The target is a DUF465 domain-containing protein from Desulfovibrionales, or possibly one domain of it. The binder is a 125-residue nanobody whose site is a largely helical surface with both hydrophobic and charged side chains. All structures and changes in binding described here come from calculation, not experiment.

Target sequence: MEQYELDLITKYGDQDPQIKELWEEHLSLERELERFANKPFLSPQEESQMKEIKKRKLAGKSKLQDLLEEYRKREA

Starting nanobody: DVQLVESGGGSVQAGGSLRLSCAASGKTWLIGIMGWFRQAPGKEREGVAAGFTGSGSTYYADSVKGRFTVSLDNAENTVYLQMNSLKPEDTALYYCAAAGTPPAKGLNAHDYNYWGQGTQVTVSS

A model of the two together, with the target as the first chain:
């Protein structure tokens, strides 16, 4: 996430439940990924789990970025 | 925005203990990691300890491992630093810090968005 995106989330997240929900899910997925960060190797099942979490994180991030772009346009 | 307020600093003799607290208020739903940094006179600010909100994952500087414990109360949005076996080199201004997205290494000050005013810890020999 770029700094300008974080600024938009900060500014609009309390008034748009969709922004807040997507951000909270982003944080939850980051915490799930931390389970894998300290492991020297991953089993095939763990690698599949990690890849699935990364896919969900990317999808949620993309959806959040699209929503934030609409708010950015309002500020122009 | 997020406001951070530290407490618990003070003076203690070497070998003693102190417990720092930092309460977050405001838009606390933004916070993914909270931690502690310190700066001694004439030195650069350095990371001490940090923890992810919700997960219990923690990071420690090598100089404090085994002596300091970071913990988080997610319901209160509060981070604690239990400092045991204090040494004169632990003397510093201790800052609470928070970030939205947890940084990859957890103790890089540049990655933290919100900062407290700091609380002084002085350890006499």
């Amino acid at each position: 996430m770029e700094q300008y995106e974080l600024d938009l989330i900060t500014k609009y997240g309390d008034q748009d439940p969709q922004i807040k929900e997507l951000w909270e899910e982003h944080l939850s997925l980051e915490r799930e990924l931390e389970r894998f960060a300290n492991k020297p190797f991953l089993s095939p099942q763990e690698e599949s789990q990690m890849k699935e979490i990364k896919k969900r994180k990317l999808a949620g991030k993309s959806k959040l970025q699209d929503l934030l772009e609409e708010y950015r346009k309002r500020e122009a | 925005d997020v406001q951070l307020v530290e407490s618990g600093g003070g003076s203690v003799q070497a070998g003693g203990s102190l417990r720092l607290s930092c309460a977050a208020s405001g838009k606390t739903w933004l916070i993914g990691i909270m931690g502690w940094f310190r700066q001694a006179p004439g030195k650069e600010r350095e990371g001490v300890a940090a923890g992810f909100t919700g997960s219990g994952s923690t990071y420690y500087a090598d100089s404090v491992k085994g002596r300091f414990t970071v913990s988080l109360d997610n319901a209160e949005n509060t981070v604690y630093l239990q400092m045991n076996s204090l040494k004169p080199e632990d003397t510093a201004l201790y800052y609470c810090a928070a970030a939205g997205t947890p940084p990859a290494k957890g103790l890089n000050a540049h990655d933290y968005n919100y900062w407290g005013q700091g609380t002084q810890v002085t350890v006499s020999s």

Numbering is sequential along each chain and follows no antibody scheme. In the starting model, binder W29 in CDR1 lies against target I9, G13, D14, K20 and W23, while CDR2 meets target R31 and E34. Each mutant is built on the running best and compared with it.

## Mutant 1: P103E

Binder P103, in CDR3, has no stable contact with the target. The swap is predicted to be beneficial and is carried forward. The glutamate hydrogen-bonds to the backbone of target M1, despite lying near the like charge of target E30. Binder T101 now reaches target L6 and binder P102 reaches target M1 and W23, although binder S57 leaves target E34. The gain may come from CDR3 settling against the target.

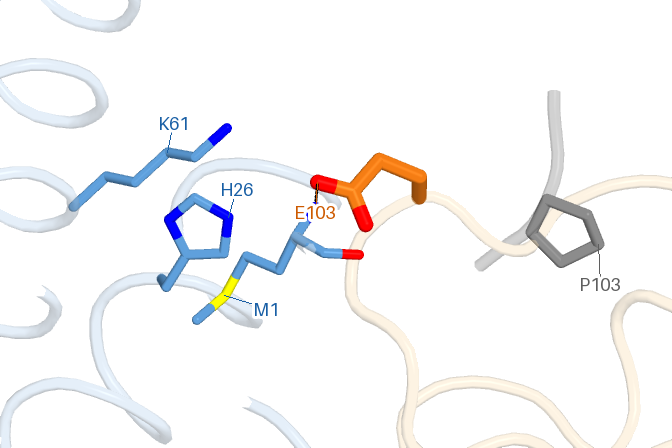
P103E near target M1, H26 and K61, with the old binder overlaid on the new pose, the old side chain gray, the new one orange and target residues blue. In every panel, a dashed line is a polar contact in that particular model; the text counts only contacts that most of the models share.

## Mutant 2: K27N/F52Y/T53D

Binder K27 in CDR1 forms a salt bridge with target D14 and a hydrogen bond to the target T10 backbone. In CDR2, F52 rests against target R31 and E34, and T53 hydrogen-bonds to that arginine. The mutant scores below the running best and cannot be placed reliably. Losing the salt bridge may contribute, but no swap is isolated.

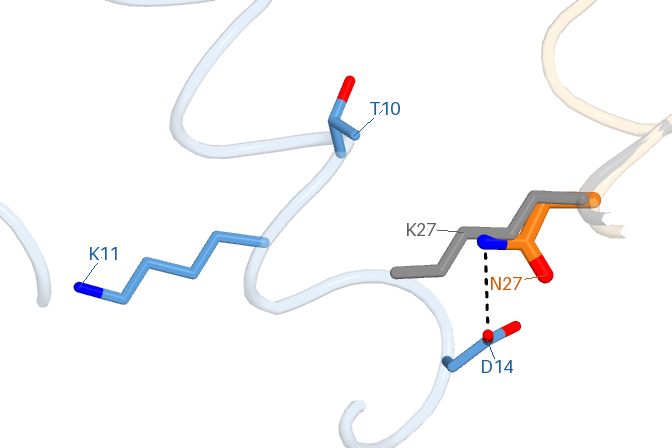
K27N beside target T10, K11 and D14.

## Mutant 3: I31A/S57R/Y59R

Binder I31 in CDR1 grazes target L27 and R31. In CDR2, S57 grazes target E34 and N38, and Y59 hydrogen-bonds to target E34. This combination is strongly disfavored by the calculation, and its pose is uncertain. Arginines might seem suited to a nearby glutamate, but their bulk or the loss of the tyrosine's bond could outweigh that attraction.

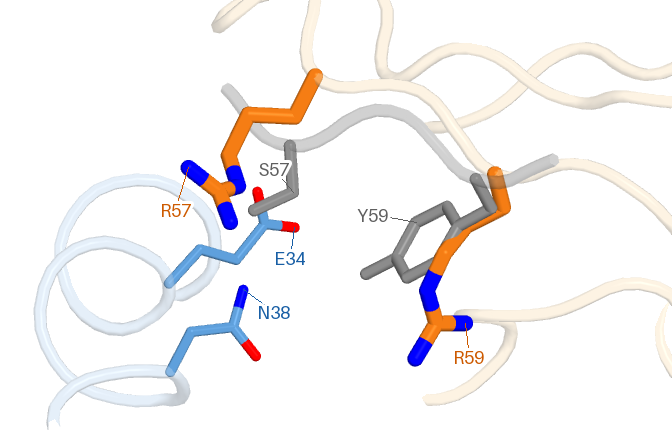
S57R and Y59R with target E34 and N38.

## Mutant 4: G32D/S55D/Y59V

Binder G32 in CDR1 lightly contacts target L27 and R31, binder S55 in CDR2 brushes the same arginine, and binder Y59 bonds to target E34. Predicted affinity is much lower, with no dependable pose. Valine cannot make the tyrosine's hydrogen bond. Mutant 3 also removes Y59, which suggests that it matters without singling it out.

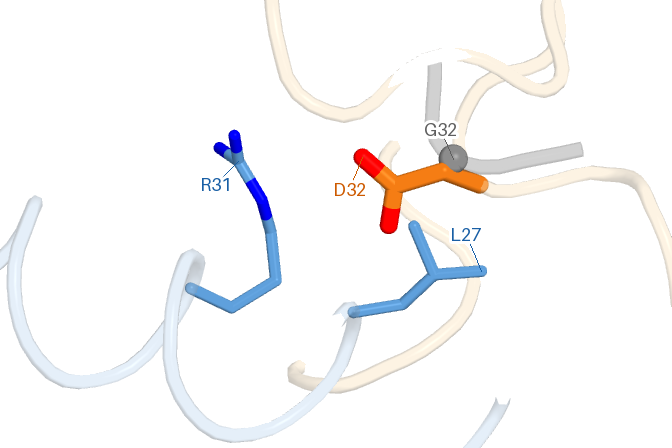
G32D near target L27 and R31.

## Mutant 5: T53I

Binder T53 hydrogen-bonds to target R31 through both backbone and side chain. The swap is predicted to be neutral and is not kept. Isoleucine loses both bonds and only skims the arginine, so these bonds appear dispensable here.

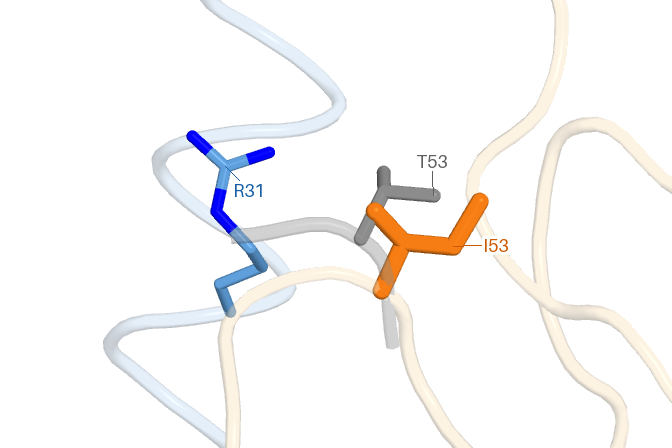
T53I next to target R31.

## Mutant 6: L30I

Binder L30, in CDR1, lies against target T10, and its backbone hydrogen-bonds to target W23. The mutant is far inferior by the score. No reliable pose emerges, so contacts cannot explain why so conservative a swap costs so much in this background.

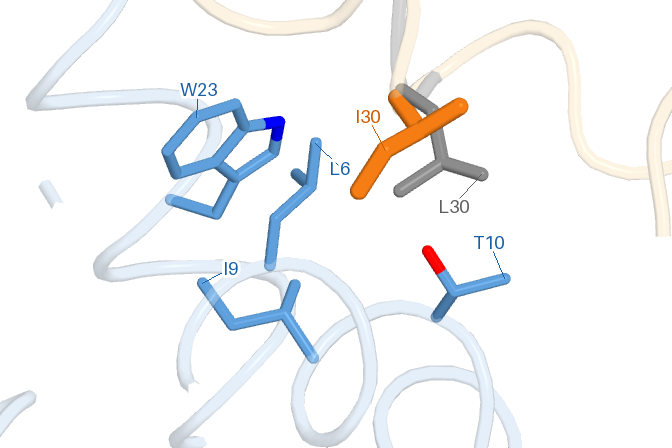
L30I among target L6, I9, T10 and W23.

## Mutant 7: P102A

Binder P102 in CDR3 contacts target M1, W23 and H26. The swap is predicted to be deleterious. Alanine meets target E30 instead, and binder T101 loses target L6. At this stage the proline ring probably helps hold CDR3 against the target.

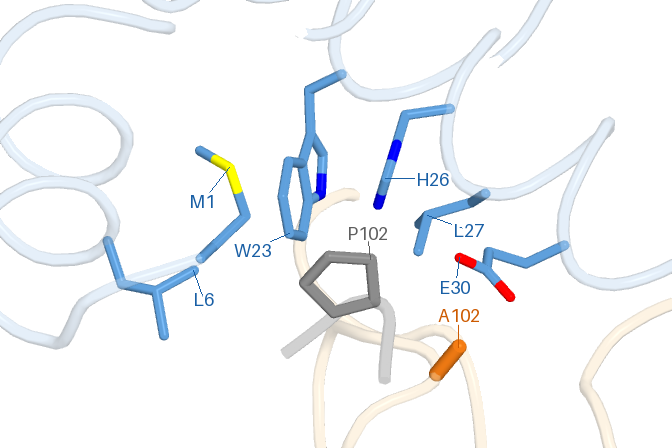
P102A with target M1, W23, H26 and E30.

## Mutant 8: E103D

Binder E103 hydrogen-bonds to the target M1 backbone and sits near target E30. Aspartate scores below glutamate. It scarcely reaches target M1, and contacts between binder P102 and target M1 and between binder F52 and target R31 disappear. With charge unchanged, the shorter side chain is the likely cause.

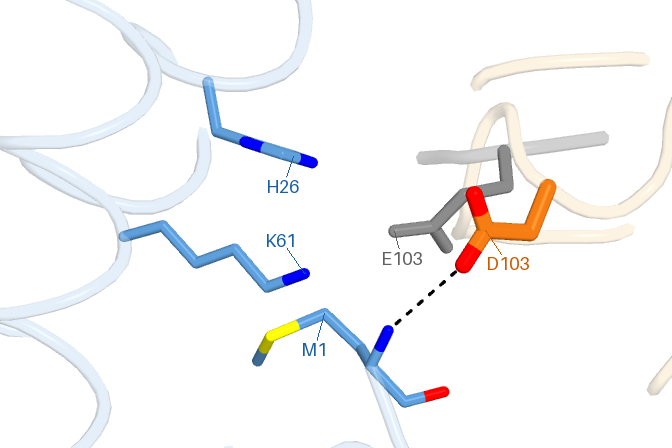
E103D near target M1, H26 and K61.

## Mutant 9: F52R

Binder F52 rests against target R31 and E34. The calculation strongly disfavors arginine here. The complex is too uncertain to show whether the new charge finds a partner, and the loss has no clear structural explanation.

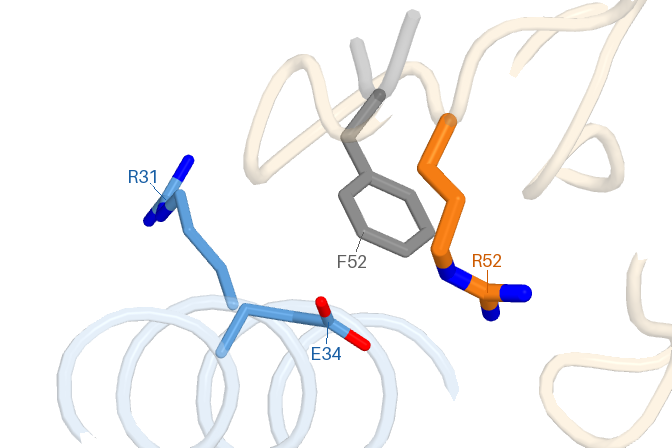
F52R beside target R31 and E34.

## Mutant 10: G100M

Binder G100, in CDR3, makes only glancing contact with target L6 and W23. Predicted affinity is higher, and the swap joins P103E in the running best. Methionine nestles against target L6, I9 and W23, plausibly covering a hydrophobic patch that glycine leaves open. Binder S57 gains a hydrogen bond to target E34. The gain comes even though binder P102 leaves target M1 and W23 and binder E103 loses its bond to target M1.

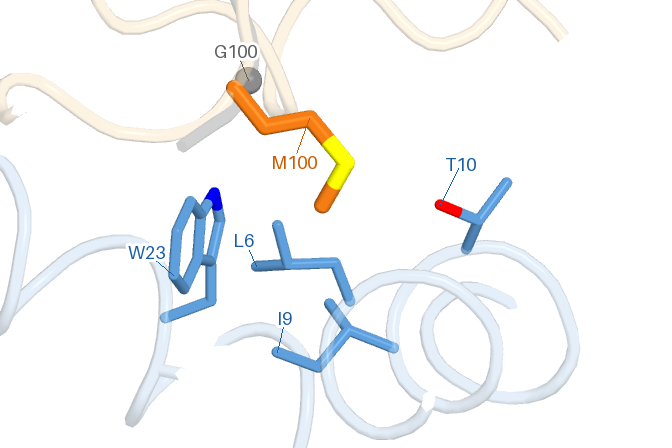
G100M with target L6, I9, T10 and W23.

## Mutant 11: I31L

Binder I31 now grazes only target L27. The mutant scores level with the running best and is set aside. Leucine brushes target L27 and R31, consistent with a peripheral position where either isomer serves.

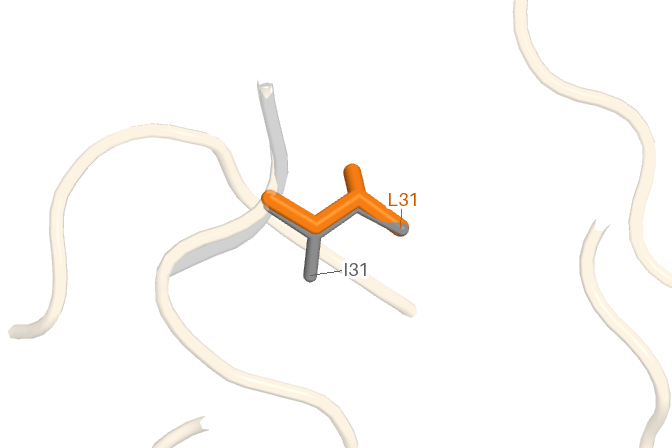
I31L, with no target residue close enough to be drawn.

## Mutant 12: F52R

In the current running best, binder F52 contacts only target E34. This time the swap is predicted to be neutral, and phenylalanine stays. Arginine keeps the contact and adds a salt bridge to target E34, for no net gain. The background differs from that of mutant 9 only by G100M, so a firmer CDR3 anchor may make CDR2 changes easier to tolerate.

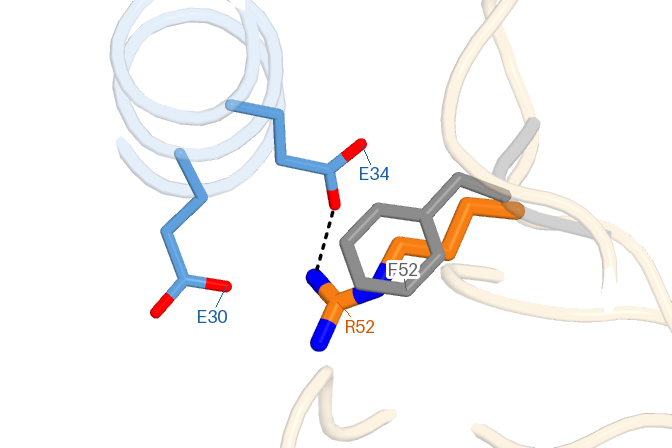
F52R near target E30 and E34.

## Mutant 13: G106H

Binder G106, in CDR3, has no persistent target contact. The mutant is superior by the score and becomes the running best. Histidine makes no lasting contact either. Binder W29 gains target E24, while binder S57 loses its bond to target E34 and binder M100 loses target I9. These shifts do not explain the gain, which may be an indirect effect on loop shape.

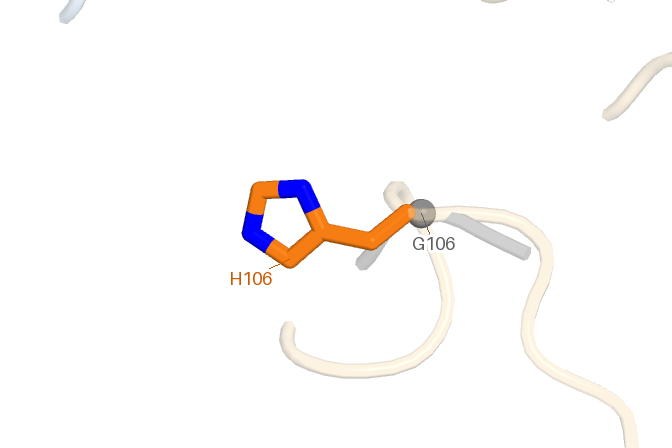
G106H, with no target residue near enough to be shown.

## Mutant 14: G32N

Binder G32 lightly touches target L27. Predicted affinity is essentially unchanged, and the swap is not retained. Asparagine lies against target L27 and hydrogen-bonds to target E30. The cost of stripping water from these polar groups may cancel the benefit.

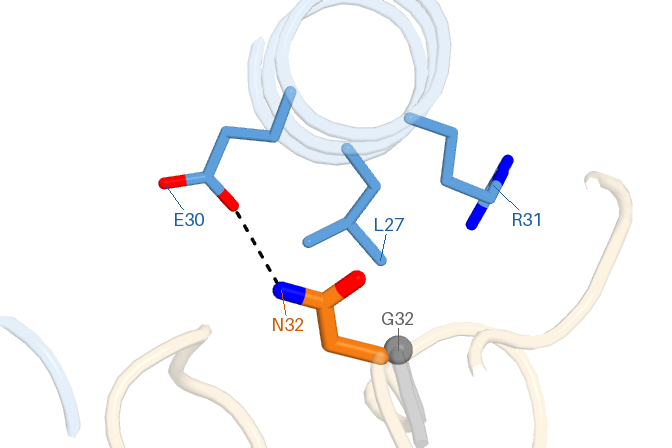
G32N with target L27, E30 and R31.

## Mutant 15: G54V

Binder G54, in CDR2, just reaches target R31. The swap is predicted to be strongly deleterious. Valine contacts that arginine, but binder F52 and T53 lose their interactions with it. A side chain branched so close to the backbone may distort the loop or displace the arginine.

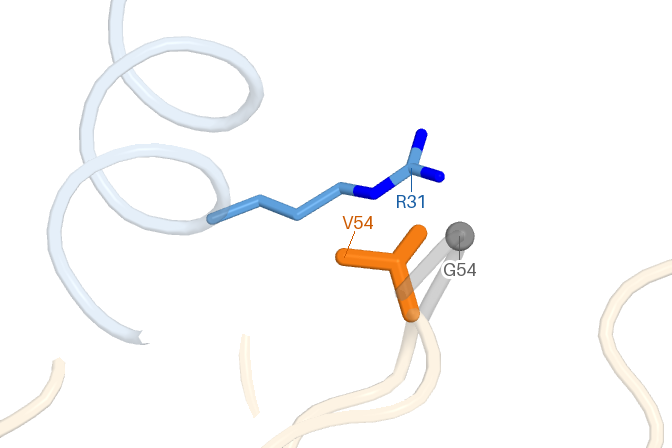
G54V against target R31.

## Mutant 16: G54K/G56D/P102G

Binder G54 grazes target R31, binder G56 in CDR2 has no stable contact, and binder P102 now rests on target E30. The combination is favored by the calculation, and all three swaps are carried forward. Lysine lies along target R31 without costing binder T53 its bonds, perhaps because it is unbranched and more flexible than valine. D56 stays clear of the target, and the G102 backbone hydrogen-bonds to target E30.

Binder S57 regains target E34 and binder M100 regains target I9, while binder W29 leaves target E24 and binder F52 leaves target R31. The proline may matter less now that M100 covers the hydrophobic patch, but no single swap can be credited.

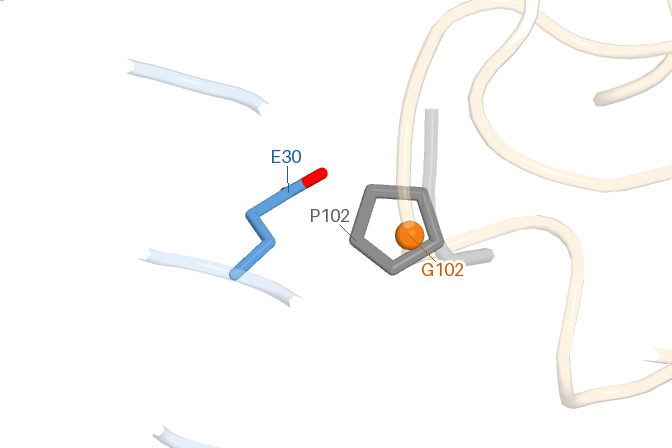
P102G beside target E30.

## Mutant 17: L30I

Binder L30 still contacts target T10 and bonds through its backbone to target W23. The mutant scores about the same as the running best and is not adopted. Isoleucine preserves both interactions, although binder K27 fits less closely against target D14. The contrast with mutant 6 suggests that the interface has become more tolerant.

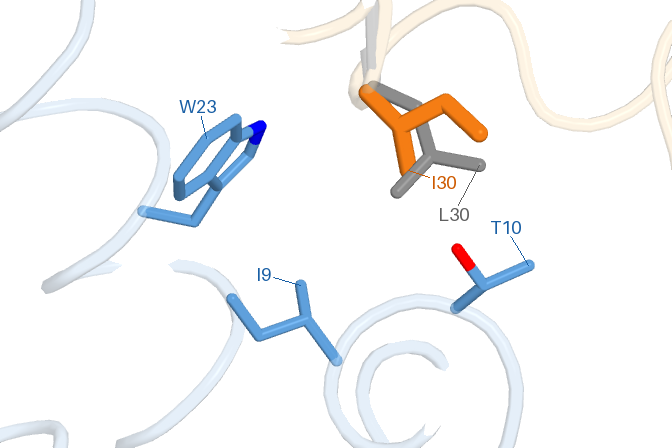
L30I with target I9, T10 and W23.

## Overall best

The overall best is mutant 16, which carries G54K/G56D/G100M/P102G/P103E/G106H. It scores far above the starting nanobody, and its interface is modelled with confidence.

Final sequence: DVQLVESGGGSVQAGGSLRLSCAASGKTWLIGIMGWFRQAPGKEREGVAAGFTKSDSTYYADSVKGRFTVSLDNAENTVYLQMNSLKPEDTALYYCAAAMTGEAKHLNAHDYNYWGQGTQVTVSS

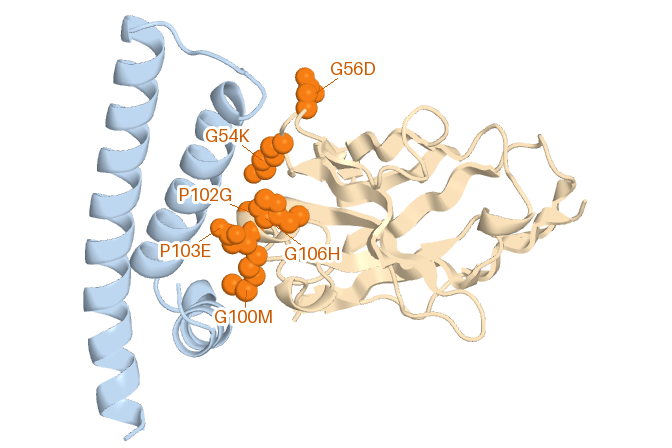
The final complex, with the target pale blue, the binder pale orange and side chains that differ from the start as orange spheres.

## What the predictions favor

At one end of the site, the predictions favor hydrophobic cover for target L6, I9 and W23, supplied by binder M100 with W29 and T101 alongside. CDR1 keeps a positive K27 and a hydrogen-bonding W29 at target D14, and an aliphatic residue at position 30 against target T10. K27 is never changed alone and W29 never at all, so their importance is inferred mainly from contacts.

At the other end, target R31 is met by binder T53, K54 and S55. Target E34 takes a hydrogen bond from binder Y59, a salt bridge from binder K105 and contacts from binder F52 and S57. Target E30 bonds to the backbone of binder G102. Glutamate at binder position 103 and histidine at 106 are each favored when introduced, although neither contacts the target in the final model.

The predictions argue against valine at binder position 54 and, in the backgrounds tested, against alanine at 102, aspartate at 103 and the combinations that remove K27 or Y59. An added hydrogen bond or salt bridge does not by itself raise predicted affinity, and a swap that is costly in one background can be neutral in another.